Single-residue edits to a nanobody against a chemosensory protein

The target was a chemosensory protein from Obtectomera, possibly a single domain of it, with the sequence: MTENNKYLGNIGVLPETLATACGRCNPKQKTIVRKLLLGIRSKSEPRFLELLDKYNPDRSNRDALYAFLVTGA

The starting nanobody (the binder), numbered sequentially along its chain, was: QVQLVESGGGLVQAGGSLRLSCAASGFIENPVARRWYRQAPGKEREWVAAIDAGTGTTYYADSVKGRFTISRDNAKNTVYLQMNSLKPEDTAVYYCNVLVVPSFGDLDDYWGQGTQVTVSA

Predicted starting complex, target first:
């Protein structure tokens, strides 16, 4: 099992991460989540937007999510 | 490998303005963001501003919001930091940074060497 899969499995990352802009993440989780989401976005921005629409359809916290991805805060 | 060179630093009186530039040489593979940081004597380096490479959206630390503006010129592979209404607490070495996701690697970043900004009372 890869390190990314281990952390994703251990924290239930994707829906909560998108809903909270990684608000409950520890520093190691922030690194893994940023790598994962930025990787998806860099391969296909349309697929990244579909992912956001699936797990954050009301578009809450979109600004906070982008700020987290860009700044690392 | 990407190299970043900052310029435009100097000595300015409080209330004054400076424009910093950060030129990147080489190809930036899959850029995510261009960012500015600063480090004052005896303090930790702190984030100042960022521009998202995909959306063009800009972000600012609370301490500079409304006074500083990040912008870019993609044709010159250069980002700028326009600093207005400067205060003595803005005195620091300013560093530019590029955040990337390379095709065959993980999230990574590159740093410039820094340019000194000194704001006198």
């Amino acid at each position: 099992m890869t390190e990314n899969n281990k952390y994703l499995g251990n924290i239930g990352v994707l829906p909560e991460t998108l809903a909270t802009a990684c608000g409950r993440c520890n520093p190691k989780q922030k690194t893994i989540v940023r790598k994962l989401l930025l990787g998806i976005r860099s391969k296909s921005e349309p697929r990244f937007l579909e992912l956001l629409d699936k797990y954050n359809p009301d578009r809450s916290n979109r600004d906070a999510l982008y700020a987290f991805l860009v700044t690392g805060a | 490998q990407v190299q970043l060179v900052e310029s435009g630093g100097g000595l300015v009186q409080a209330g004054g303005s400076l424009r910093l530039s950060c030129a990147a040489s080489g190809f930036i593979e899959n850029p995510v963001a261009r960012r500015w940081y600063r480090q004052a004597p005896g303090k930790e380096r702190e984030w100042v501003a960022a521009i998202d490479a995909g959306t063009g959206t800009t972000y600012y630390a609370d301490s500079v919001k409304g006074r500083f503006t990040i912008s870019r010129d993609n044709a010159k592979n250069t980002v700028y930091l326009q600093m207005n209404s400067l205060k003595p607490e803005d005195t620091a070495v300013y560093y530019c940074n590029v955040l990337v996701v390379p095709s065959f690697g993980d999230l990574d970043d590159y740093w410039g060497q820094g340019t000194q900004v000194t704001v006198s009372a």

All structures and binding effects described here were computed, and would need to be confirmed by experiment.

The first candidate carried Leu99Trp in the binder's CDR3, where leucine had only grazed target residues Arg34, Leu38, Leu69 and Val70. With Leu99Trp in place, predicted binding stayed about level, and the starting design remained the current lead. The tryptophan packed against the target's Arg34, Leu38, Val70 and Gly72. However, binder Ala33 lost its contact with target Val70, and binder Arg35 moved its hydrogen bond from the backbone of Val70 to that of Thr71, so gains and losses may have cancelled.

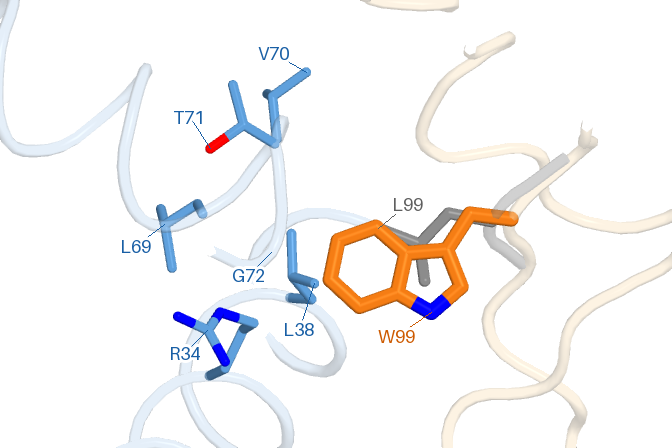
Leu99Trp beside target Arg34, Leu38 and Leu69 to Gly72, with the old side chain in gray, the new one in orange and target residues in blue. Only one of the repeated predictions is pictured each time, with dashes for its possible hydrogen bonds; some don't hold up in repeat predictions, and the text doesn't count them.

Asp52Trp replaced a CDR2 aspartate that formed a salt bridge with target Arg41 and rested against Val70. In predicted binding, the current lead held a large advantage over this candidate. No reliable bound arrangement emerged. Tryptophan removes the charge that complemented the arginine and adds considerable bulk, and either change could have been responsible.

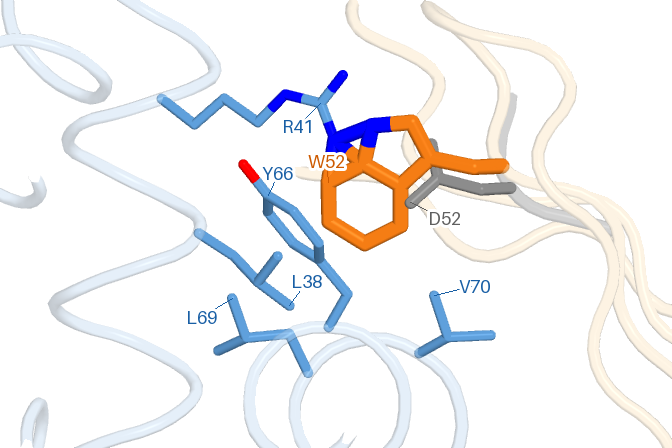
Asp52Trp with target Leu38, Arg41, Tyr66, Leu69 and Val70.

Tyr59Asp altered a CDR2 tyrosine that lay against Tyr66, Ala67 and Val70 on a target helix. There was reason to expect that the edit made binding much weaker. The complex could not be modelled with confidence. A short, charged side chain was probably a poor substitute for an aromatic ring on this largely nonpolar surface.

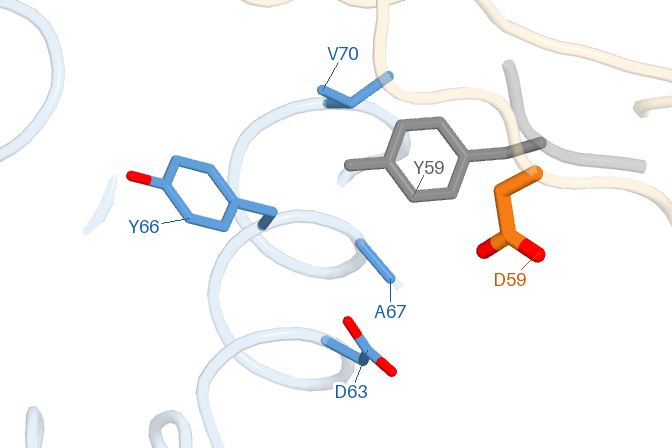
Tyr59Asp with target Asp63, Tyr66, Ala67 and Val70.

Leu107Gln changed a CDR3 leucine that packed against target Arg34 and Leu38. Per the model, the edit probably did little to affinity, and it was not kept. The glutamine made no consistent contact with the target, suggesting that the leucine's packing was dispensable in this design.

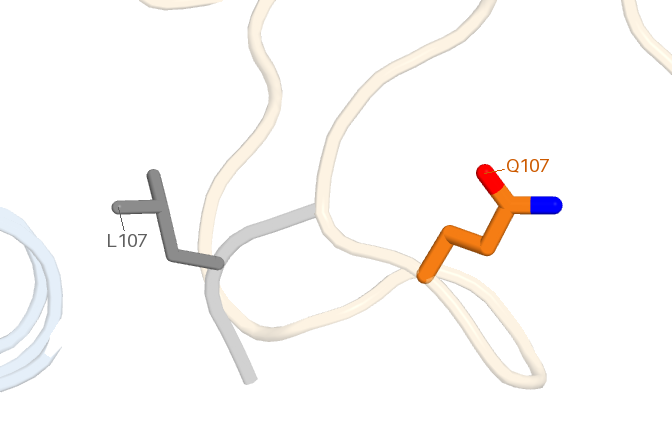
Leu107Gln, with the old binder laid onto the new pose and no target residue near enough to be drawn.

Val32Asp substituted a CDR1 valine that sat against target Leu38. As a result of the edit, predicted affinity decreased sharply. The candidate had no dependable docked structure. Placing a carboxylate against a leucine would cost it its surrounding water without supplying a polar partner, which may explain the size of the loss.

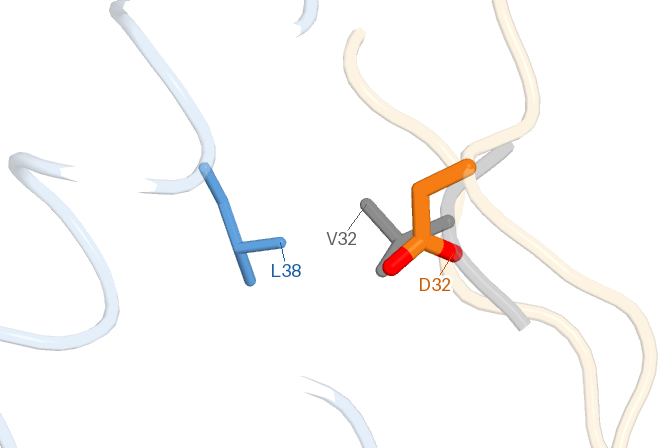
Val32Asp with target Leu38.

Tyr59Asn put a neutral amide in place of the binder tyrosine that covered target Tyr66, Ala67 and Val70. With Tyr59Asn in place, modelled binding fell, though less steeply than with aspartate. The placement of the binder was again uncertain. Since an uncharged replacement also did poorly, loss of the ring's broad surface probably mattered in itself.

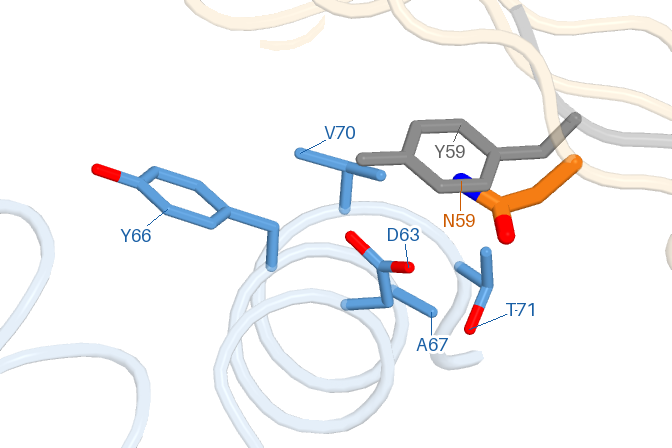
Tyr59Asn with target Asp63, Tyr66, Ala67, Val70 and Thr71.

Ala33Ile enlarged a CDR1 alanine that contacted target Val70. The comparison of predicted binding strongly favored the current lead. No trustworthy pose was obtained. A methyl group may have been about all that fitted here, with a branched side chain holding the two surfaces apart.

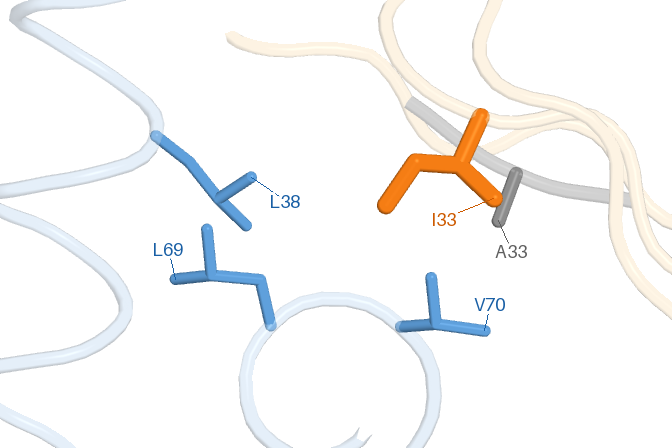
Ala33Ile with target Leu38, Leu69 and Val70.

Val32Phe introduced an aromatic ring where the binder's valine met target Leu38. The edit was expected to make binding weaker. The model did not settle on a convincing complex. Phenylalanine preserved the nonpolar character of the position, so its size or shape was the likelier problem.

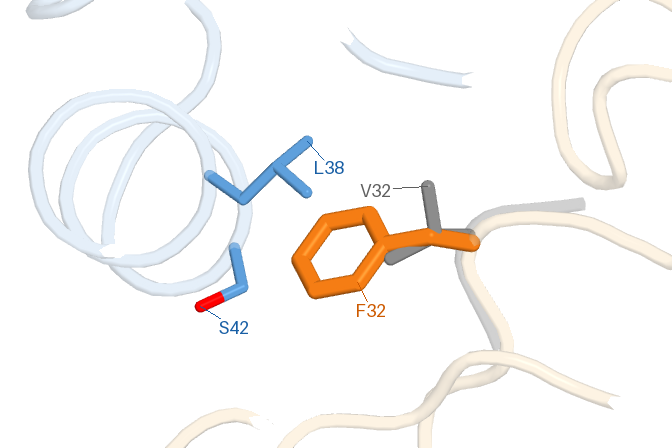
Val32Phe with target Leu38 and Ser42.

Val32Leu made a more conservative change to the same valine, opposite target Leu38. According to the model, this probably lowered affinity, and it too left the binding mode unresolved. Taken together, the aspartate, phenylalanine and leucine results suggested a need for a side chain both nonpolar and compact, as valine is.

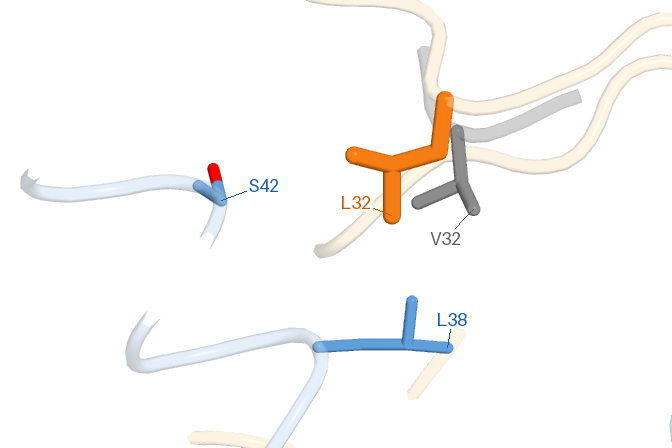
Val32Leu with target Leu38 and Ser42.

Asp106Asn neutralized a CDR3 aspartate that lay against target Lys35 and formed a salt bridge with it. Predicted affinity held after the edit, and the current lead was unchanged. The asparagine had no lasting target contact, and binder Arg35 lost its hydrogen bond to the backbone of target Val70. The salt bridge appeared to contribute little, as is common for ion pairs that remain exposed to water.

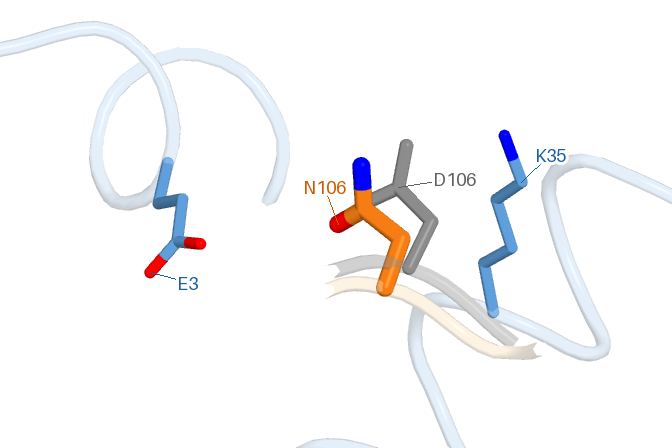
Asp106Asn with target Glu3 and Lys35.

Gly54Met added a side chain at a CDR2 position that had only brushed target Arg41. With Gly54Met in place, predicted binding rose, and this candidate became the current lead. The methionine packed against Arg41 and Glu45 of the target helix. Although both are charged, their side chains have hydrocarbon stems, and a flexible nonpolar residue could plausibly lie along them and cover surface that glycine had left open.

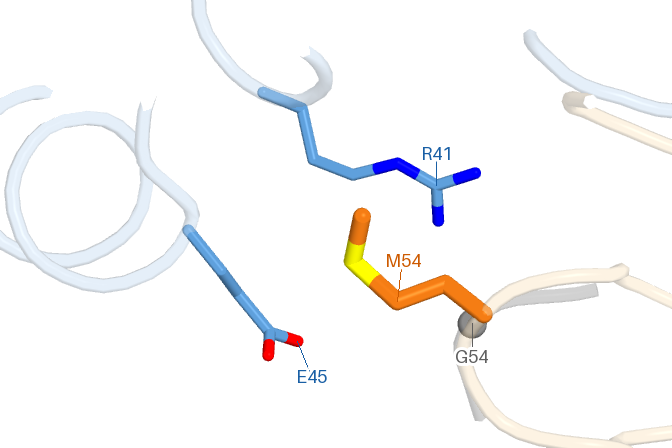
Gly54Met with target Arg41 and Glu45.

Arg35Gln replaced a CDR1 arginine that, in the new lead, hydrogen-bonded to the backbone of target Val70 and Thr71 and packed against Thr71. In modelled binding, the candidate and the current lead were roughly tied, so arginine was retained. The glutamine only skimmed Val70. Binder Ala33 also lost its contact with Val70, and binder Tyr37 its hydrogen bond to the Thr71 backbone. Meanwhile, binder Phe104 gained packing against target Leu36, Gly39 and Ile40, which may have compensated.

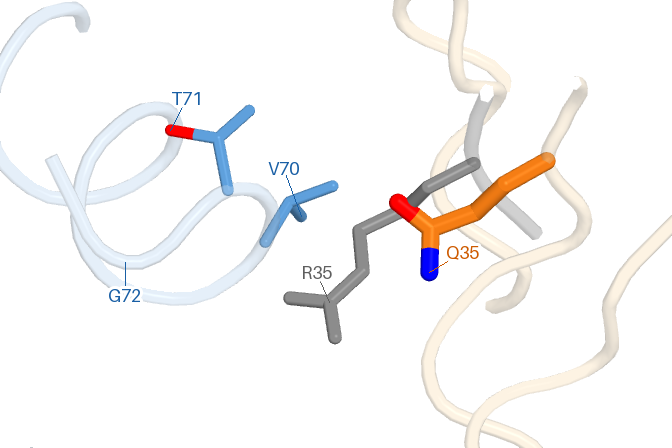
Arg35Gln with target Val70, Thr71 and Gly72.

Leu99Ile exchanged the CDR3 leucine, then in marginal contact with target Leu38, Leu69 and Val70, for its isomer. There was reason to expect weaker binding from this edit. The isoleucine retained only a faint contact with Val70. Binder Arg35 lost its hydrogen bond to the Val70 backbone, and binder Leu107 no longer packed against target Arg34. Branching closer to the backbone probably shortened the residue's reach and disturbed its neighbors.

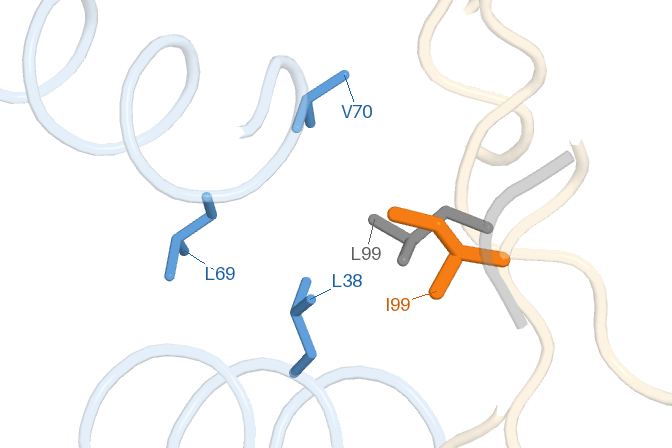
Leu99Ile with target Leu38, Leu69 and Val70.

Leu99Trp was then tested in the design containing Met54, again replacing a leucine that scarcely reached target Leu38, Leu69 and Val70. Per the model, the edit probably boosted affinity, and Gly54Met/Leu99Trp became the current lead. As before, the tryptophan packed against target Arg34, Leu38, Val70 and Gly72, apparently filling space between the two helices. This came at the cost of binder Arg35's hydrogen bond to the Val70 backbone and its packing on Thr71, as well as binder Tyr37's hydrogen bond to the Thr71 backbone. Because the same edit had been neutral earlier, its benefit seemed to depend on Met54, although the contacts did not show how.

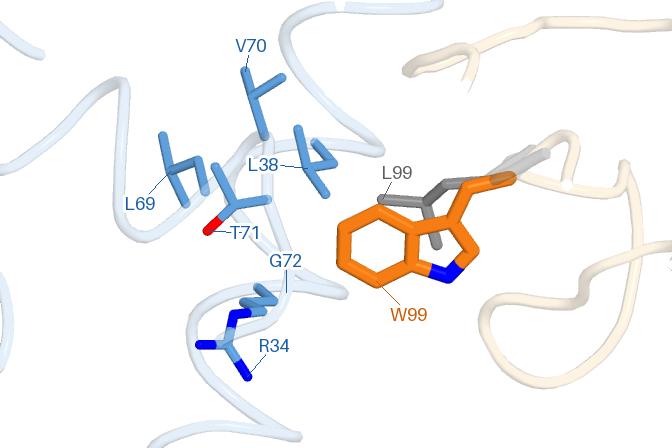
Leu99Trp in the Met54 design, with target Arg34, Leu38 and Leu69 to Gly72.

Pro102Ala changed a CDR3 proline that had no persistent contact with the target. As a result of the edit, computed affinity increased, making Gly54Met/Leu99Trp/Pro102Ala the current lead. The alanine did not engage the target either, so direct contacts could not account for the gain. Removing proline's backbone constraint may have let the loop settle more favorably.

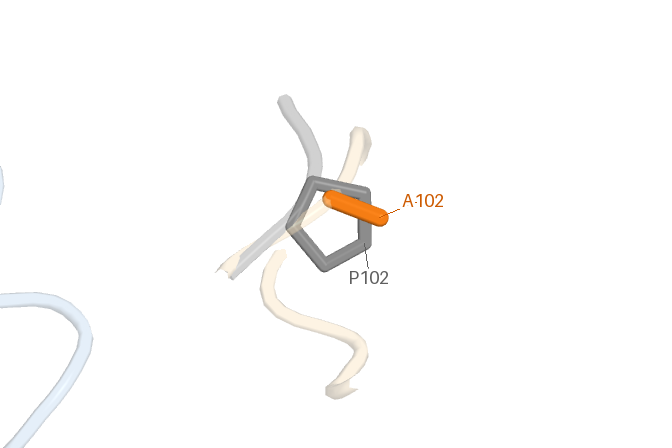
Pro102Ala, with no target residue near enough to be drawn.

Asp106Ser shortened and neutralized the binder aspartate that paired with target Lys35. With Asp106Ser in place, predicted binding stayed about the same, and the edit was not carried forward. The serine made only glancing contact with Lys35. This agreed with the asparagine result in suggesting that the salt bridge was optional.

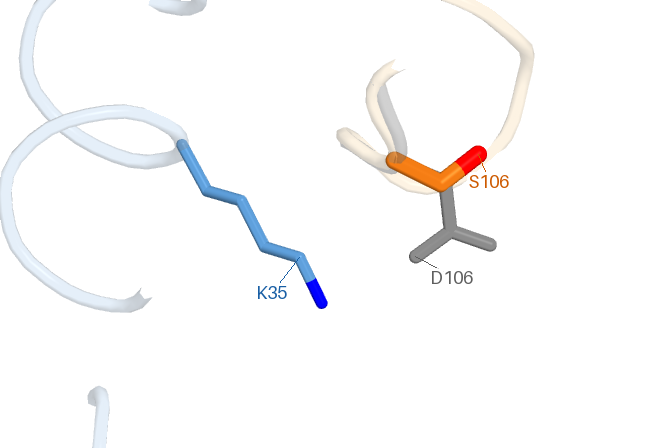
Asp106Ser with target Lys35.

Leu107Tyr placed a ring at the CDR3 position where leucine now packed against target Arg34, Lys35 and Leu38. Predicted binding favored the current lead by a wide margin. The tyrosine still met Arg34 and Lys35 but not Leu38. Binder Trp47 also lost its contact with target Ala73, and binder Ala50 with target Thr71. Since glutamine had been tolerated here, albeit in the starting design, the likelier cause was a bulky ring shifting the binder, rather than the absence of leucine alone.

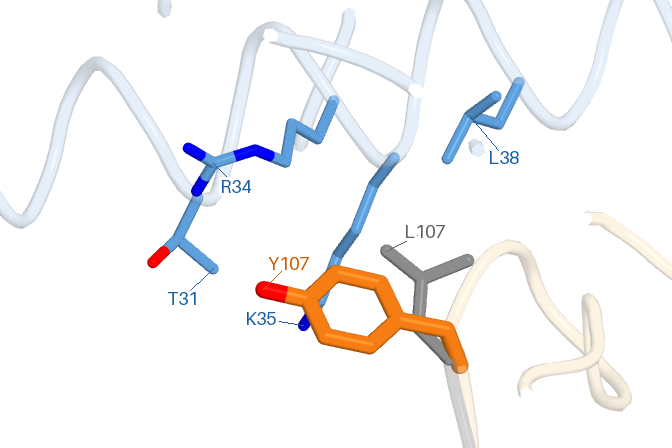
Leu107Tyr with target Thr31, Arg34, Lys35 and Leu38.

Tyr59Ile substituted an aliphatic side chain for the binder tyrosine, which by then spanned target Tyr66, Ala67, Val70 and Thr71. The edit was expected to make binding far weaker. The isoleucine packed only against Ala67, and the interface rearranged. Binder Val32 and Ala33 gained contact with target Val70, and the Val32 backbone hydrogen-bonded to target Arg41, while binder Trp47, Ala50 and Trp99 lost target Ala73, Thr71 and Leu38, respectively. With polar and nonpolar replacements both faring poorly, the breadth of the ring seemed to be the important feature.

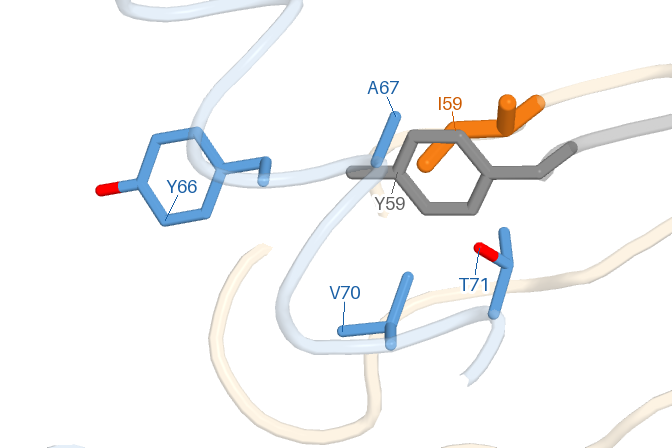
Tyr59Ile with target Tyr66, Ala67, Val70 and Thr71.

Asp52Glu added a methylene group to the binder aspartate that paired with target Arg41 and contacted Val70. In the model, this probably lowered affinity. The glutamate kept both interactions, and binder Trp99 gained contact with target Thr71, so the contacts did not explain the decline. A longer, more flexible side chain may have formed the same salt bridge with poorer geometry, in keeping with the tryptophan result at what seemed to be a confined site.

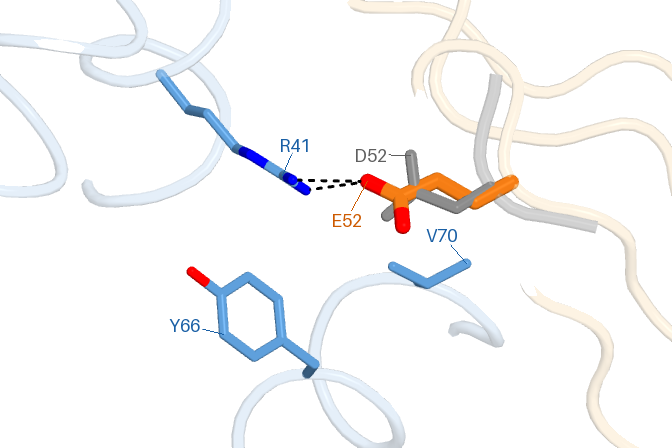
Asp52Glu with target Arg41, Tyr66 and Val70.

The best design overall was Gly54Met/Leu99Trp/Pro102Ala. It had a confidently modelled interface and far better predicted binding than the starting nanobody.

Its sequence was: QVQLVESGGGLVQAGGSLRLSCAASGFIENPVARRWYRQAPGKEREWVAAIDAMTGTTYYADSVKGRFTISRDNAKNTVYLQMNSLKPEDTAVYYCNVWVVASFGDLDDYWGQGTQVTVSA

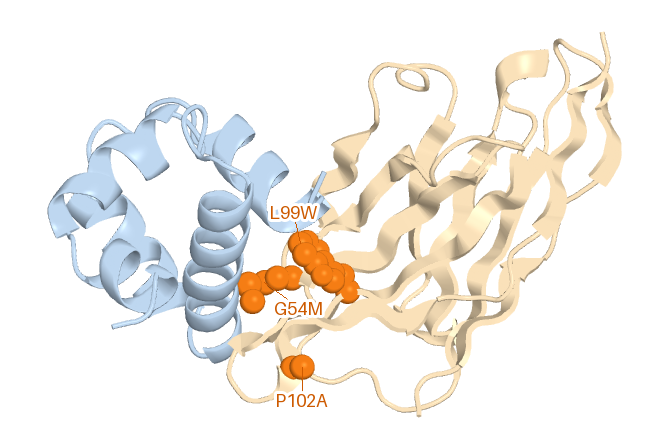
The final complex, with the target in pale blue, the binder in pale orange and the side chains that differ from the start as orange spheres.

The predictions favored a binder that fitted closely over the two target helices bearing Leu38 and Val70. The binder positions most sensitive to change called for a broad aromatic ring at 59 across target Tyr66, Ala67, Val70 and Thr71, a short acid at 52 for target Arg41, a compact valine at 32 against target Leu38, and a small residue at 33. Gains came from methionine at 54 along target Arg41 and Glu45, from tryptophan at 99 against target Leu38, Val70 and Gly72 once Met54 was present, and from alanine in place of proline at 102. Binder Trp47, Ala50 and Val101 added packing but were not varied, while the polar contacts of binder Arg35 and Asp106 could each be given up with little predicted effect. The predictions argued against extra bulk at binder positions 32, 33 and 52, a charge at 32, isoleucine at 99, tyrosine at 107, and replacing the ring at 59 with a smaller side chain.